# A minibinder against a cyclophilin-like domain

The target is a cyclophilin-like domain-containing protein from Ramlibacter albus, or possibly one domain of it. The site is a patch of strands and loops, offering aromatic and aliphatic side chains beside exposed backbone.

Target sequence: MKIVIEIDGKPIAATLDDTTMGREFAAMLPLTLTLTDYGNMEKVAELPRKLAPRDAPRGADPDIGDIAYYPAWGKVRIFYKDLGYLDGLVKLGSIDASIAPLQVPGPLRVVIKRLEPAR

Starting minibinder, 92 residues: PSEEEKKIKKYRKQIRDLIEEAIKIVEEGFDKEKIEEILKKMKEIVSKIPKDKNKPEPDVQMLTNLLKKNAEKNKDNILSLFKDMKEGIDEQ

Here is the predicted structure of the unmutated complex.
């Protein structure tokens, strides 16, 4: 599923995986979130409600630009550093464009929404 | 508070004290072996916390991975992660 992450009105293309967890995240959209840096390795934000991990692998090894969810924290995570395998991490999708706008230090106000078909 | 809640609060305090020790080590002179010893102690403590209340465990995994790959190159991320982890515990 194609989605957009807007930072200050500037769209960043992304794709949610065709998985149970990717579809459950898509069902929460649109979302307005404040992404903050964590460990200088990722942007994170708490979701308004927790996603229950169903039909998900035990963990994931996220690549740079991957969008993931950590159930124990209830937070969506977007990685800009490679961390290796993380048990309990659920991959949701990935950024299709340059990750550079998400690497700007400090809080980022974003709108995440589905890419709507033409009407 | 229940006996379980008292134990979890004690474990979180032990982890917080280890984080403070780790931050001092990284700031005064990064020593991979000393940080690995601290992480070993943290891993033992997090193994005793129930999964649904085990907020420190993911940070311990990330720290372990950062030390394995290239500890010296990752020292700034390791420091930042310890500081963010400490802030997260203080909010509990």
């Amino acid at each position: 599923m194609k989605i957009v992450i807007e930072i200050d009105g500037k769209p960043i293309a992304a794709t949610l995986d065709d998985t149970t967890m990717g579809r459950e995240f898509a069902a929460m959209l649109p979302l307005t979130l404040t992404l903050t840096d964590y460990g200088n390795m990722e942007k994170v934000a708490e979701l308004p409600r927790k996603l229950a991990p169903r039909d998900a692998p035990r963990g994931a090894d996220p690549d740079i630009g991957d969008i993931a969810y950590y159930p124990a924290w209830g937070k969506v995570r977007i990685f800009y550093k490679d961390l290796g395998y993380l048990d309990g991490l659920v991959k949701l999708g990935s950024i299709d464009a340059s990750i550079a706008p998400l690497q700007v230090p400090g809080p980022l106000r974003v709108v995440i929404k589905r890419l709507e078909p033409a009407r | 508070p229940s006996e379980e809640e008292k134990k979890i609060k004690k474990y979180r305090k032990q982890i917080r004290d280890l984080i403070e020790e780790a931050i001092k080590i990284v700031e005064e002179g990064f020593d991979k072996e000393k940080i690995e010893e601290i992480l070993k102690k943290m891993k033992e403590i997090v193994s005793k916390i129930p999964k649904d209340k085990n907020k420190p465990e993911p940070d311990v995994q990330m720290l372990t991975n950062l030390l394995k790959k290239n500890a010296e190159k990752n020292k700034d991320n390791i420091l930042s992660l310890f500081k963010d982890m400490k802030e997260g515990i203080d909010e509990q």

The binder's helix 3 lies across target Y38, M41, Y70, W73 and the loop from L83 to D87. The binder loop leading into that helix reaches target W73, while helix 4 meets target Y38 through M41, and K81. All structures and binding effects here are computed, so however believable, they remain unmeasured predictions.

Each mutant is made from, and compared with, the current lead, meaning the best design so far. Residues belong to the binder unless marked as the target's.

## Helix 4 and the entrance to helix 3

D84E lengthens an aspartate that rests against target Y38 and hydrogen-bonds to the backbone of target G39. The substitution is predicted to be harmful. Glutamate keeps both contacts, but nearby S80 lets go of target N40, so the extra methylene may shift how helix 4 sits.

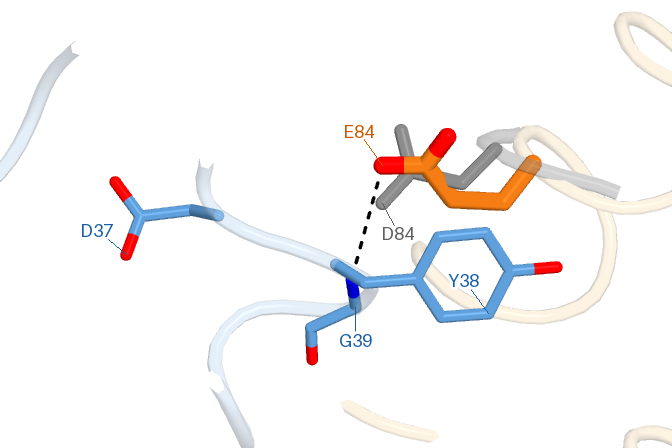
D84E beside target D37, Y38 and G39, with the old side chain gray, the new one orange and the target's residues blue. Throughout, dashed lines are the polar contacts of just the one model drawn; a bond that most other predictions lack is treated as absent in the text.

K55P replaces a loop lysine that lies against target W73 and bonds to it through its own backbone. This is predicted to be helpful, and the mutant becomes the current lead. Proline only grazes target W73, but Q61 now meets target L86 and N74 bonds to target K81. Meanwhile M62 leaves target W73, and K69 loses its salt bridge to target D82. A stiffer loop may seat the helices better.

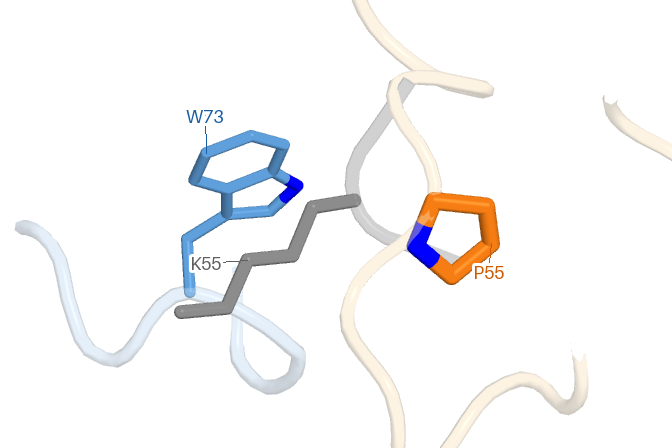
K55P next to target W73.

E57A removes a helix 3 carboxylate that has no stable contact with the target. The change is predicted to be harmful. Alanine finds no partner either, while Q61 loses its packing against target D87 and M62 against target Y38, which suggests an indirect effect on the helix.

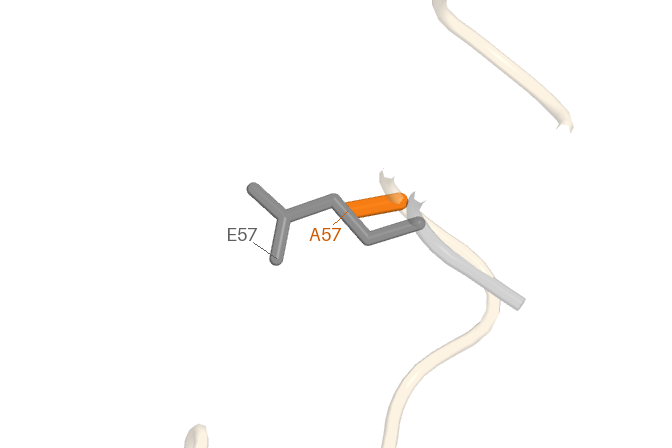
E57A, with no target residue near enough to draw.

## The faces of helices 3 and 4

N77 bonds to the backbone of target G39 and N40 and nestles against target M41 and K81. Shortening it, as N77S, is predicted to be very harmful. Serine merely brushes target G39 and K81, and is probably too small to fill this space.

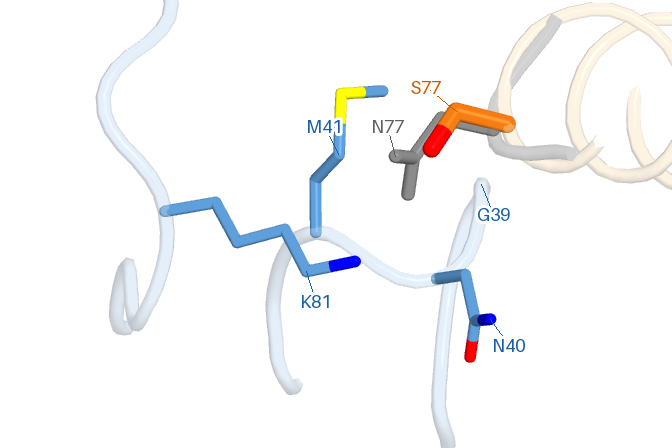
N77S among target G39, N40, M41 and K81.

The next mutant combines K69P, at a loop position now without a steady partner, with L81M, at a leucine touching target Y38 and M41. Together they are predicted to be strongly harmful. Methionine keeps those neighbors and adds target G39, but M62 loses target Y38. Either a proline-strained loop or the longer side chain could be responsible.

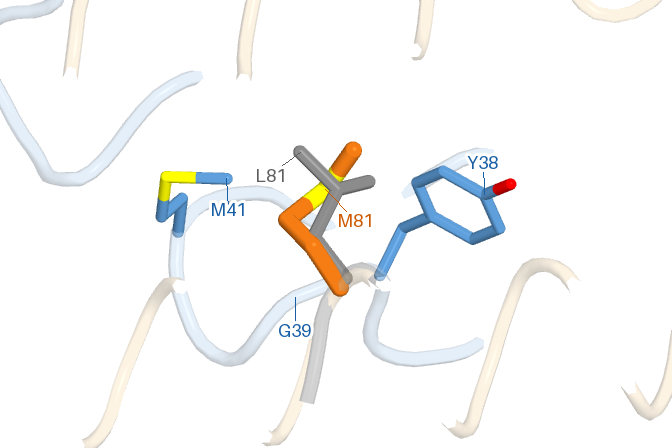
L81M against target Y38, G39 and M41.

N65H and L66M alter an asparagine bonded to the backbone of target L83 and Y85, and a leucine resting on target M41 and L83. The pair is predicted to be harmful. Histidine covers target L83 through Y85 but bonds only to the latter, and methionine retains only target M41. N74 and N77 each lose a hydrogen bond too, so the disturbance seems to spread to helix 4.

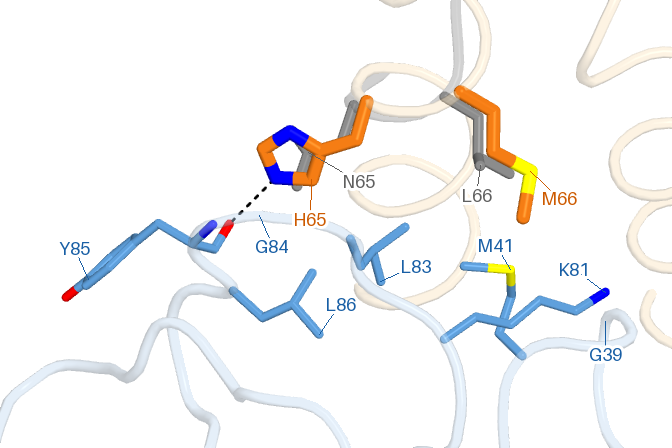
N65H and L66M with target M41, L83, G84 and Y85.

L66H makes that same leucine polar, while N74E puts a charge on the residue bonded to target K81. This mutant is predicted to be severely harmful. It cannot be placed reliably on the target, so there are no new contacts to read. Histidine may suit the greasy patch poorly, but the two substitutions are not separated.

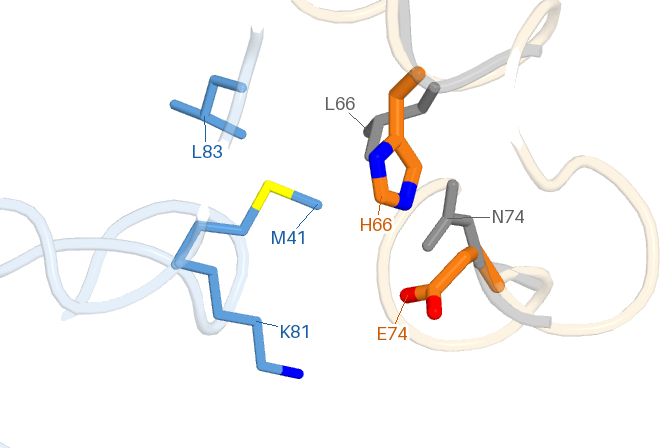
L66H and N74E near target M41, K81 and L83.

S80R enlarges a serine that sits against target G39 and N40 and bonds to the latter. It is predicted to be very harmful, again leaving no trustworthy binding arrangement. There is probably little room for arginine so close to the target's loop.

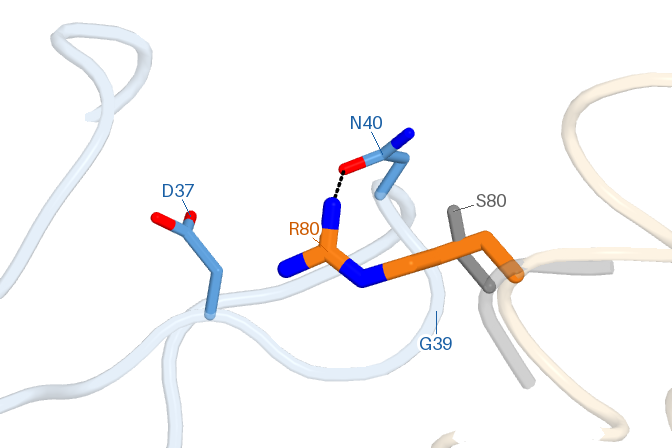
S80R facing target D37, G39 and N40.

## Around the target's aromatic residues

The current lead still carries only K55P. P58T changes a helix 3 proline that leans on target Y70 and W73. The substitution is predicted to be helpful and is carried forward. Threonine keeps target Y70 and gains a hydrogen bond to target R77. P56 now lies against both rings and N54 bonds to target W73, although N65 loses its bond to target Y85. The likely advantage is a small side chain that both packs and offers a hydroxyl.

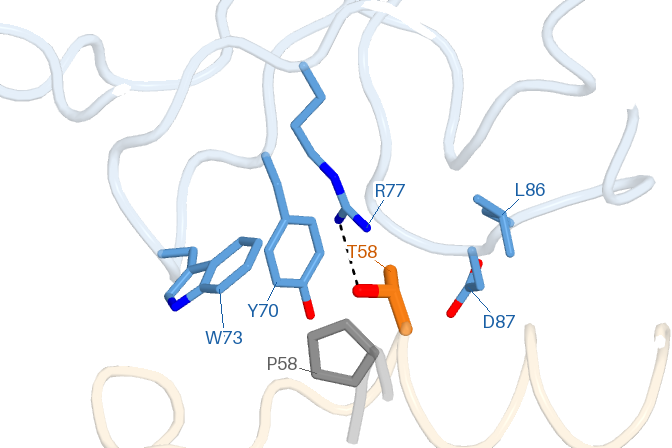
P58T with target Y70, W73 and R77.

D52E lengthens a loop aspartate that skims target K50 and A72, and T58P removes the threonine contacting target Y70 and R77. The combination is predicted to be harmful. Glutamate has no steady partner, proline returns to target Y70 and W73, and the bond to target R77 disappears along with the new N54 and P56 contacts. The reversion could account for this, leaving the effect of D52E unknown.

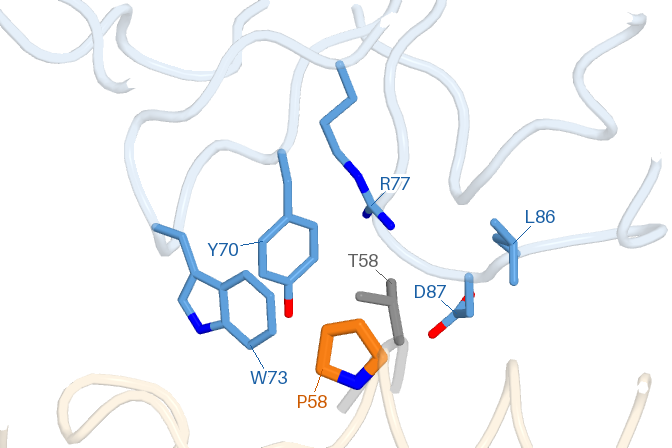
T58P with target Y70, W73 and R77.

D59 and N65 each pack against and bond to a target residue, Y38 and L83 respectively. Making both hydrophobic, with D59L and N65I, is predicted to be highly harmful. Leucine touches target Y38 and W73, and isoleucine target L83 and G84, but both hydrogen bonds vanish, as do the aromatic contacts of N54 and P56. Added grease apparently cannot repay those losses, though neither substitution is isolated.

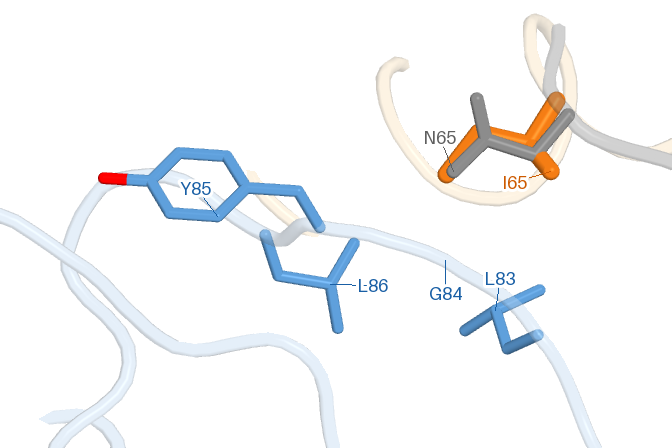
N65I along target L83, G84, Y85 and L86.

G88E adds a side chain at a helix 4 position with no lasting target contact. This one is predicted to be harmful. Glutamate reaches target Y38, bonds to target W73 and forms a salt bridge with target K75. However, N54 loses its own bond to that tryptophan, and N65 and L66 lose some packing, so the new contacts may compete with better ones.

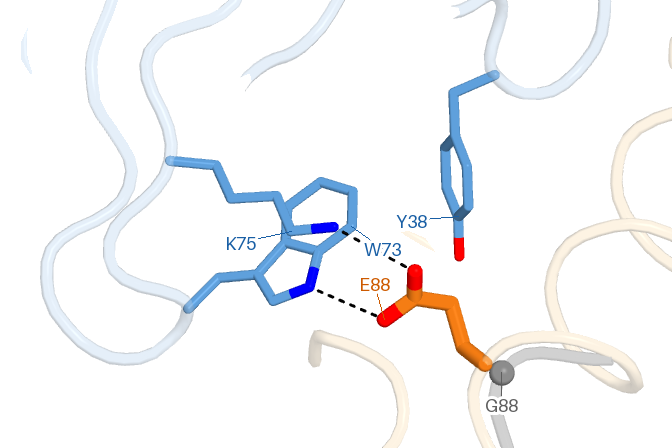
G88E near target Y38, W73 and K75.

P56D replaces the proline lying on target Y70 and W73, and E57A trims a glutamate that just brushes target Y70. The double substitution is predicted to be helpful and joins the current lead. Neither new residue makes a firm contact. Instead, N54 trades its bond to target W73 for a backbone bond to target Y70, and K51 pairs with target D87, despite approaching the like-charged target R58. The loop seems to settle differently. E57A alone was unfavorable in an earlier lead, but that does not establish which substitution helps here.

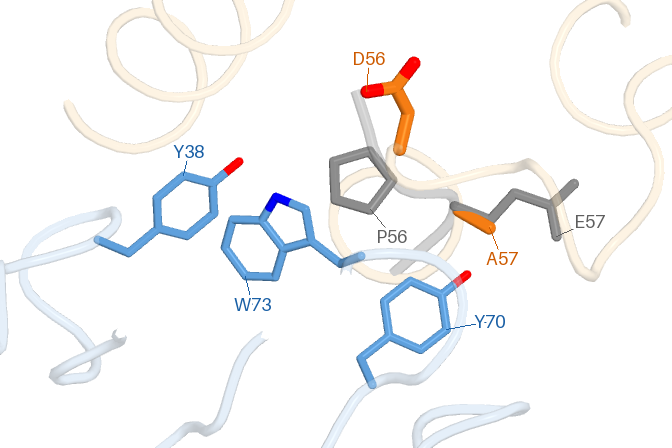
P56D and E57A near target Y38, Y70 and W73.

## The binder's loop and the target's exposed backbone

P55L changes the proline now resting on target W73, and N65L the asparagine bonded to the backbone of target L83. The result is predicted to be harmful. L55 hardly reaches the tryptophan, L65 touches target L83 and G84 without a hydrogen bond, and the K51 and N54 contacts go. A looser loop, the missing bond or both may be the cause.

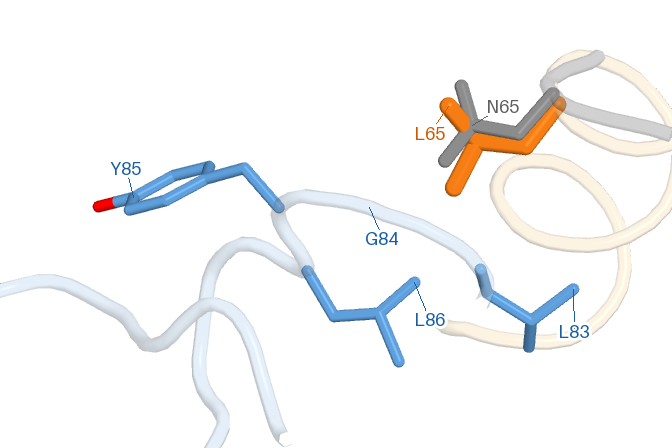
N65L along target L83, G84, Y85 and L86.

D52L replaces an aspartate that only grazes target A72, while N77I replaces the asparagine bonded to target G39 and N40. This pairing is predicted to be very harmful. Isoleucine keeps the packing against target M41 and K81 but loses those bonds. L52 skims target W73, K53 pairs with target E46, and K51 and N54 lose their partners. The damage could arise at either position.

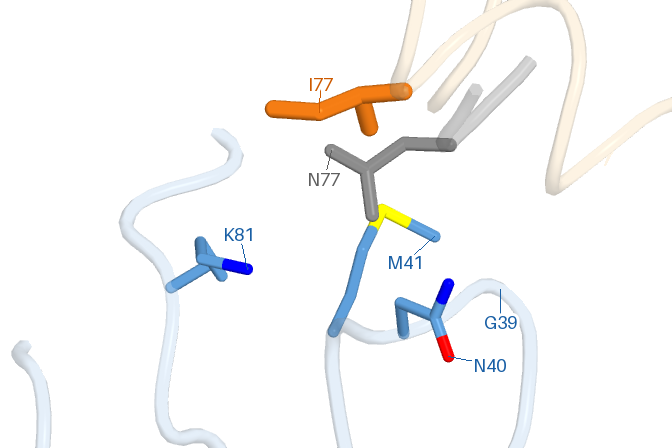
N77I among target G39, N40, M41 and K81.

N77F puts an aromatic ring in place of the same backbone-bonded asparagine. It is predicted to be harmless, with no clear gain, so the current lead stays. Phenylalanine gives up the hydrogen bonds but lies against target N40, M41 and K81. Broad packing can apparently stand in for them, whereas serine supplied neither.

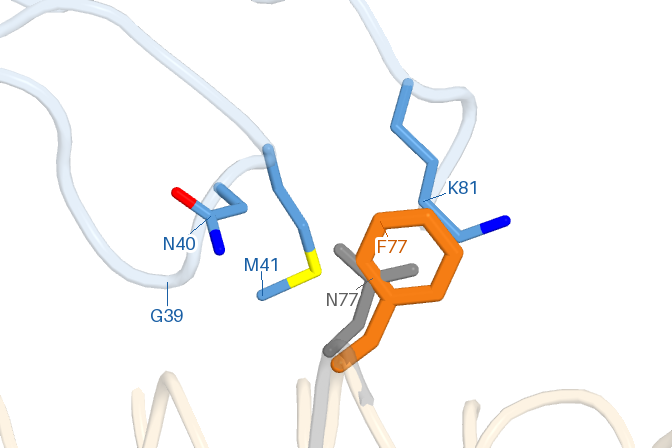
N77F among target G39, N40, M41 and K81.

D52I changes only the aspartate at the fringe of target A72. The effect is predicted to be strongly harmful. Isoleucine scarcely meets target W73, and K53 and D56 move onto that ring as the K51 and N54 contacts disappear. The aspartate may help shape the loop, a role its own target contacts would not reveal.

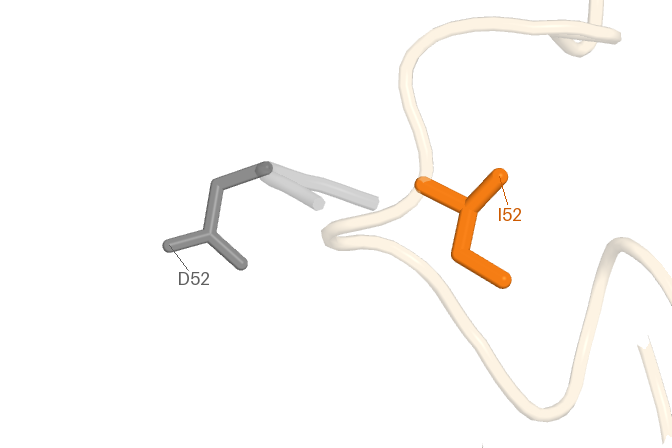
D52I, with the old binder laid onto the new pose and no target residue near enough to draw.

D84G strips away the side chain that touches target Y38 and bonds to target G39. That is predicted to be severely harmful. Glycine makes only glancing contact with the tyrosine, and N74 and N77 lose their hydrogen bonds as well. A missing anchor and a more flexible backbone probably loosen helix 4.

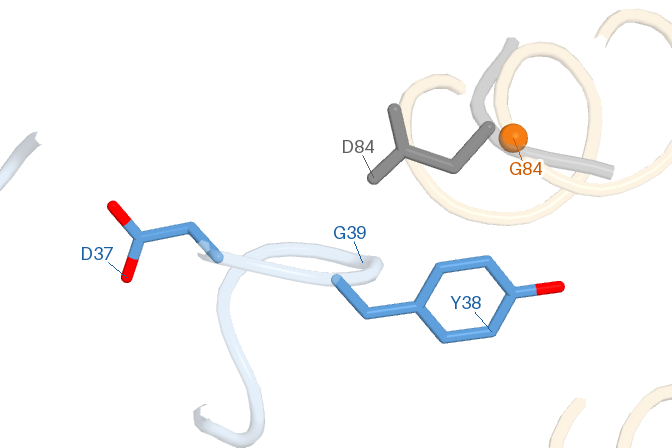
D84G beside target D37, Y38 and G39.

D52L now appears alone, at the aspartate bordering target A72. It is predicted to be very harmful. Leucine finds no steady partner, and the K51 and N54 contacts are lost, although D56 and N65 gain bonds to target Y70 and Y85. This again suggests a structural role for the aspartate, and it means N77I cannot be blamed for the earlier double mutant's result.

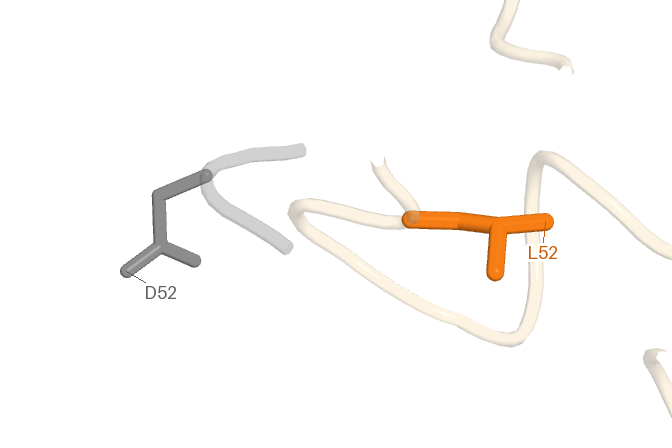
D52L, with the old binder superimposed on the new pose and no target residue within drawing range.

## The whole interface

The best design carries K55P, P56D, E57A and P58T, and is predicted to be a far better binder than the starting one.

Final sequence: PSEEEKKIKKYRKQIRDLIEEAIKIVEEGFDKEKIEEILKKMKEIVSKIPKDKNPDATDVQMLTNLLKKNAEKNKDNILSLFKDMKEGIDEQ

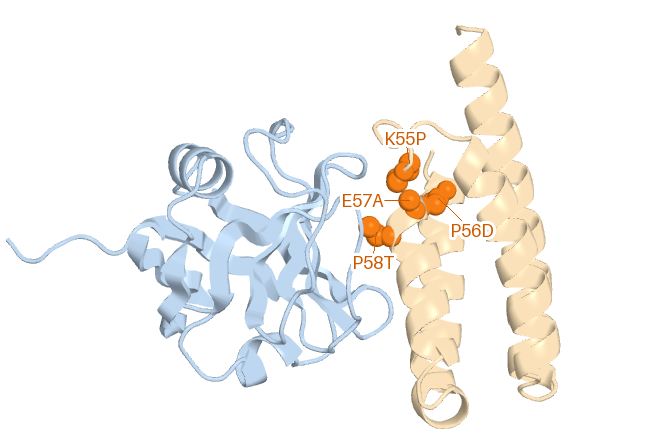
The final complex, with the target pale blue, the binder pale orange and side chains that differ from the start as orange spheres.

The predictions favor a hydrophobic center, with M62, L66 and L81 covering target Y38, M41, L83 and L86. Around it they favor compact polar side chains: D59 at target Y38, S80 at target N40, and N65, N77 and D84 on exposed target backbone. Q61 and N74 add bonds to target D87 and K81. Position 77 also accepts phenylalanine, while the preferences at 59, 65, 66 and 81 rest only on double mutants, and positions 61 and 62 are never varied.

The predicted gains all come at the entrance to helix 3, from proline at 55, aspartate and alanine together at 56 and 57, and a threonine at 58 that reaches target R77. The predictions argue against leucine or isoleucine at 52, serine at 77, arginine at 80, lengthening or removing the side chain at 84, and glutamate at 88, where new contacts come at the expense of existing ones.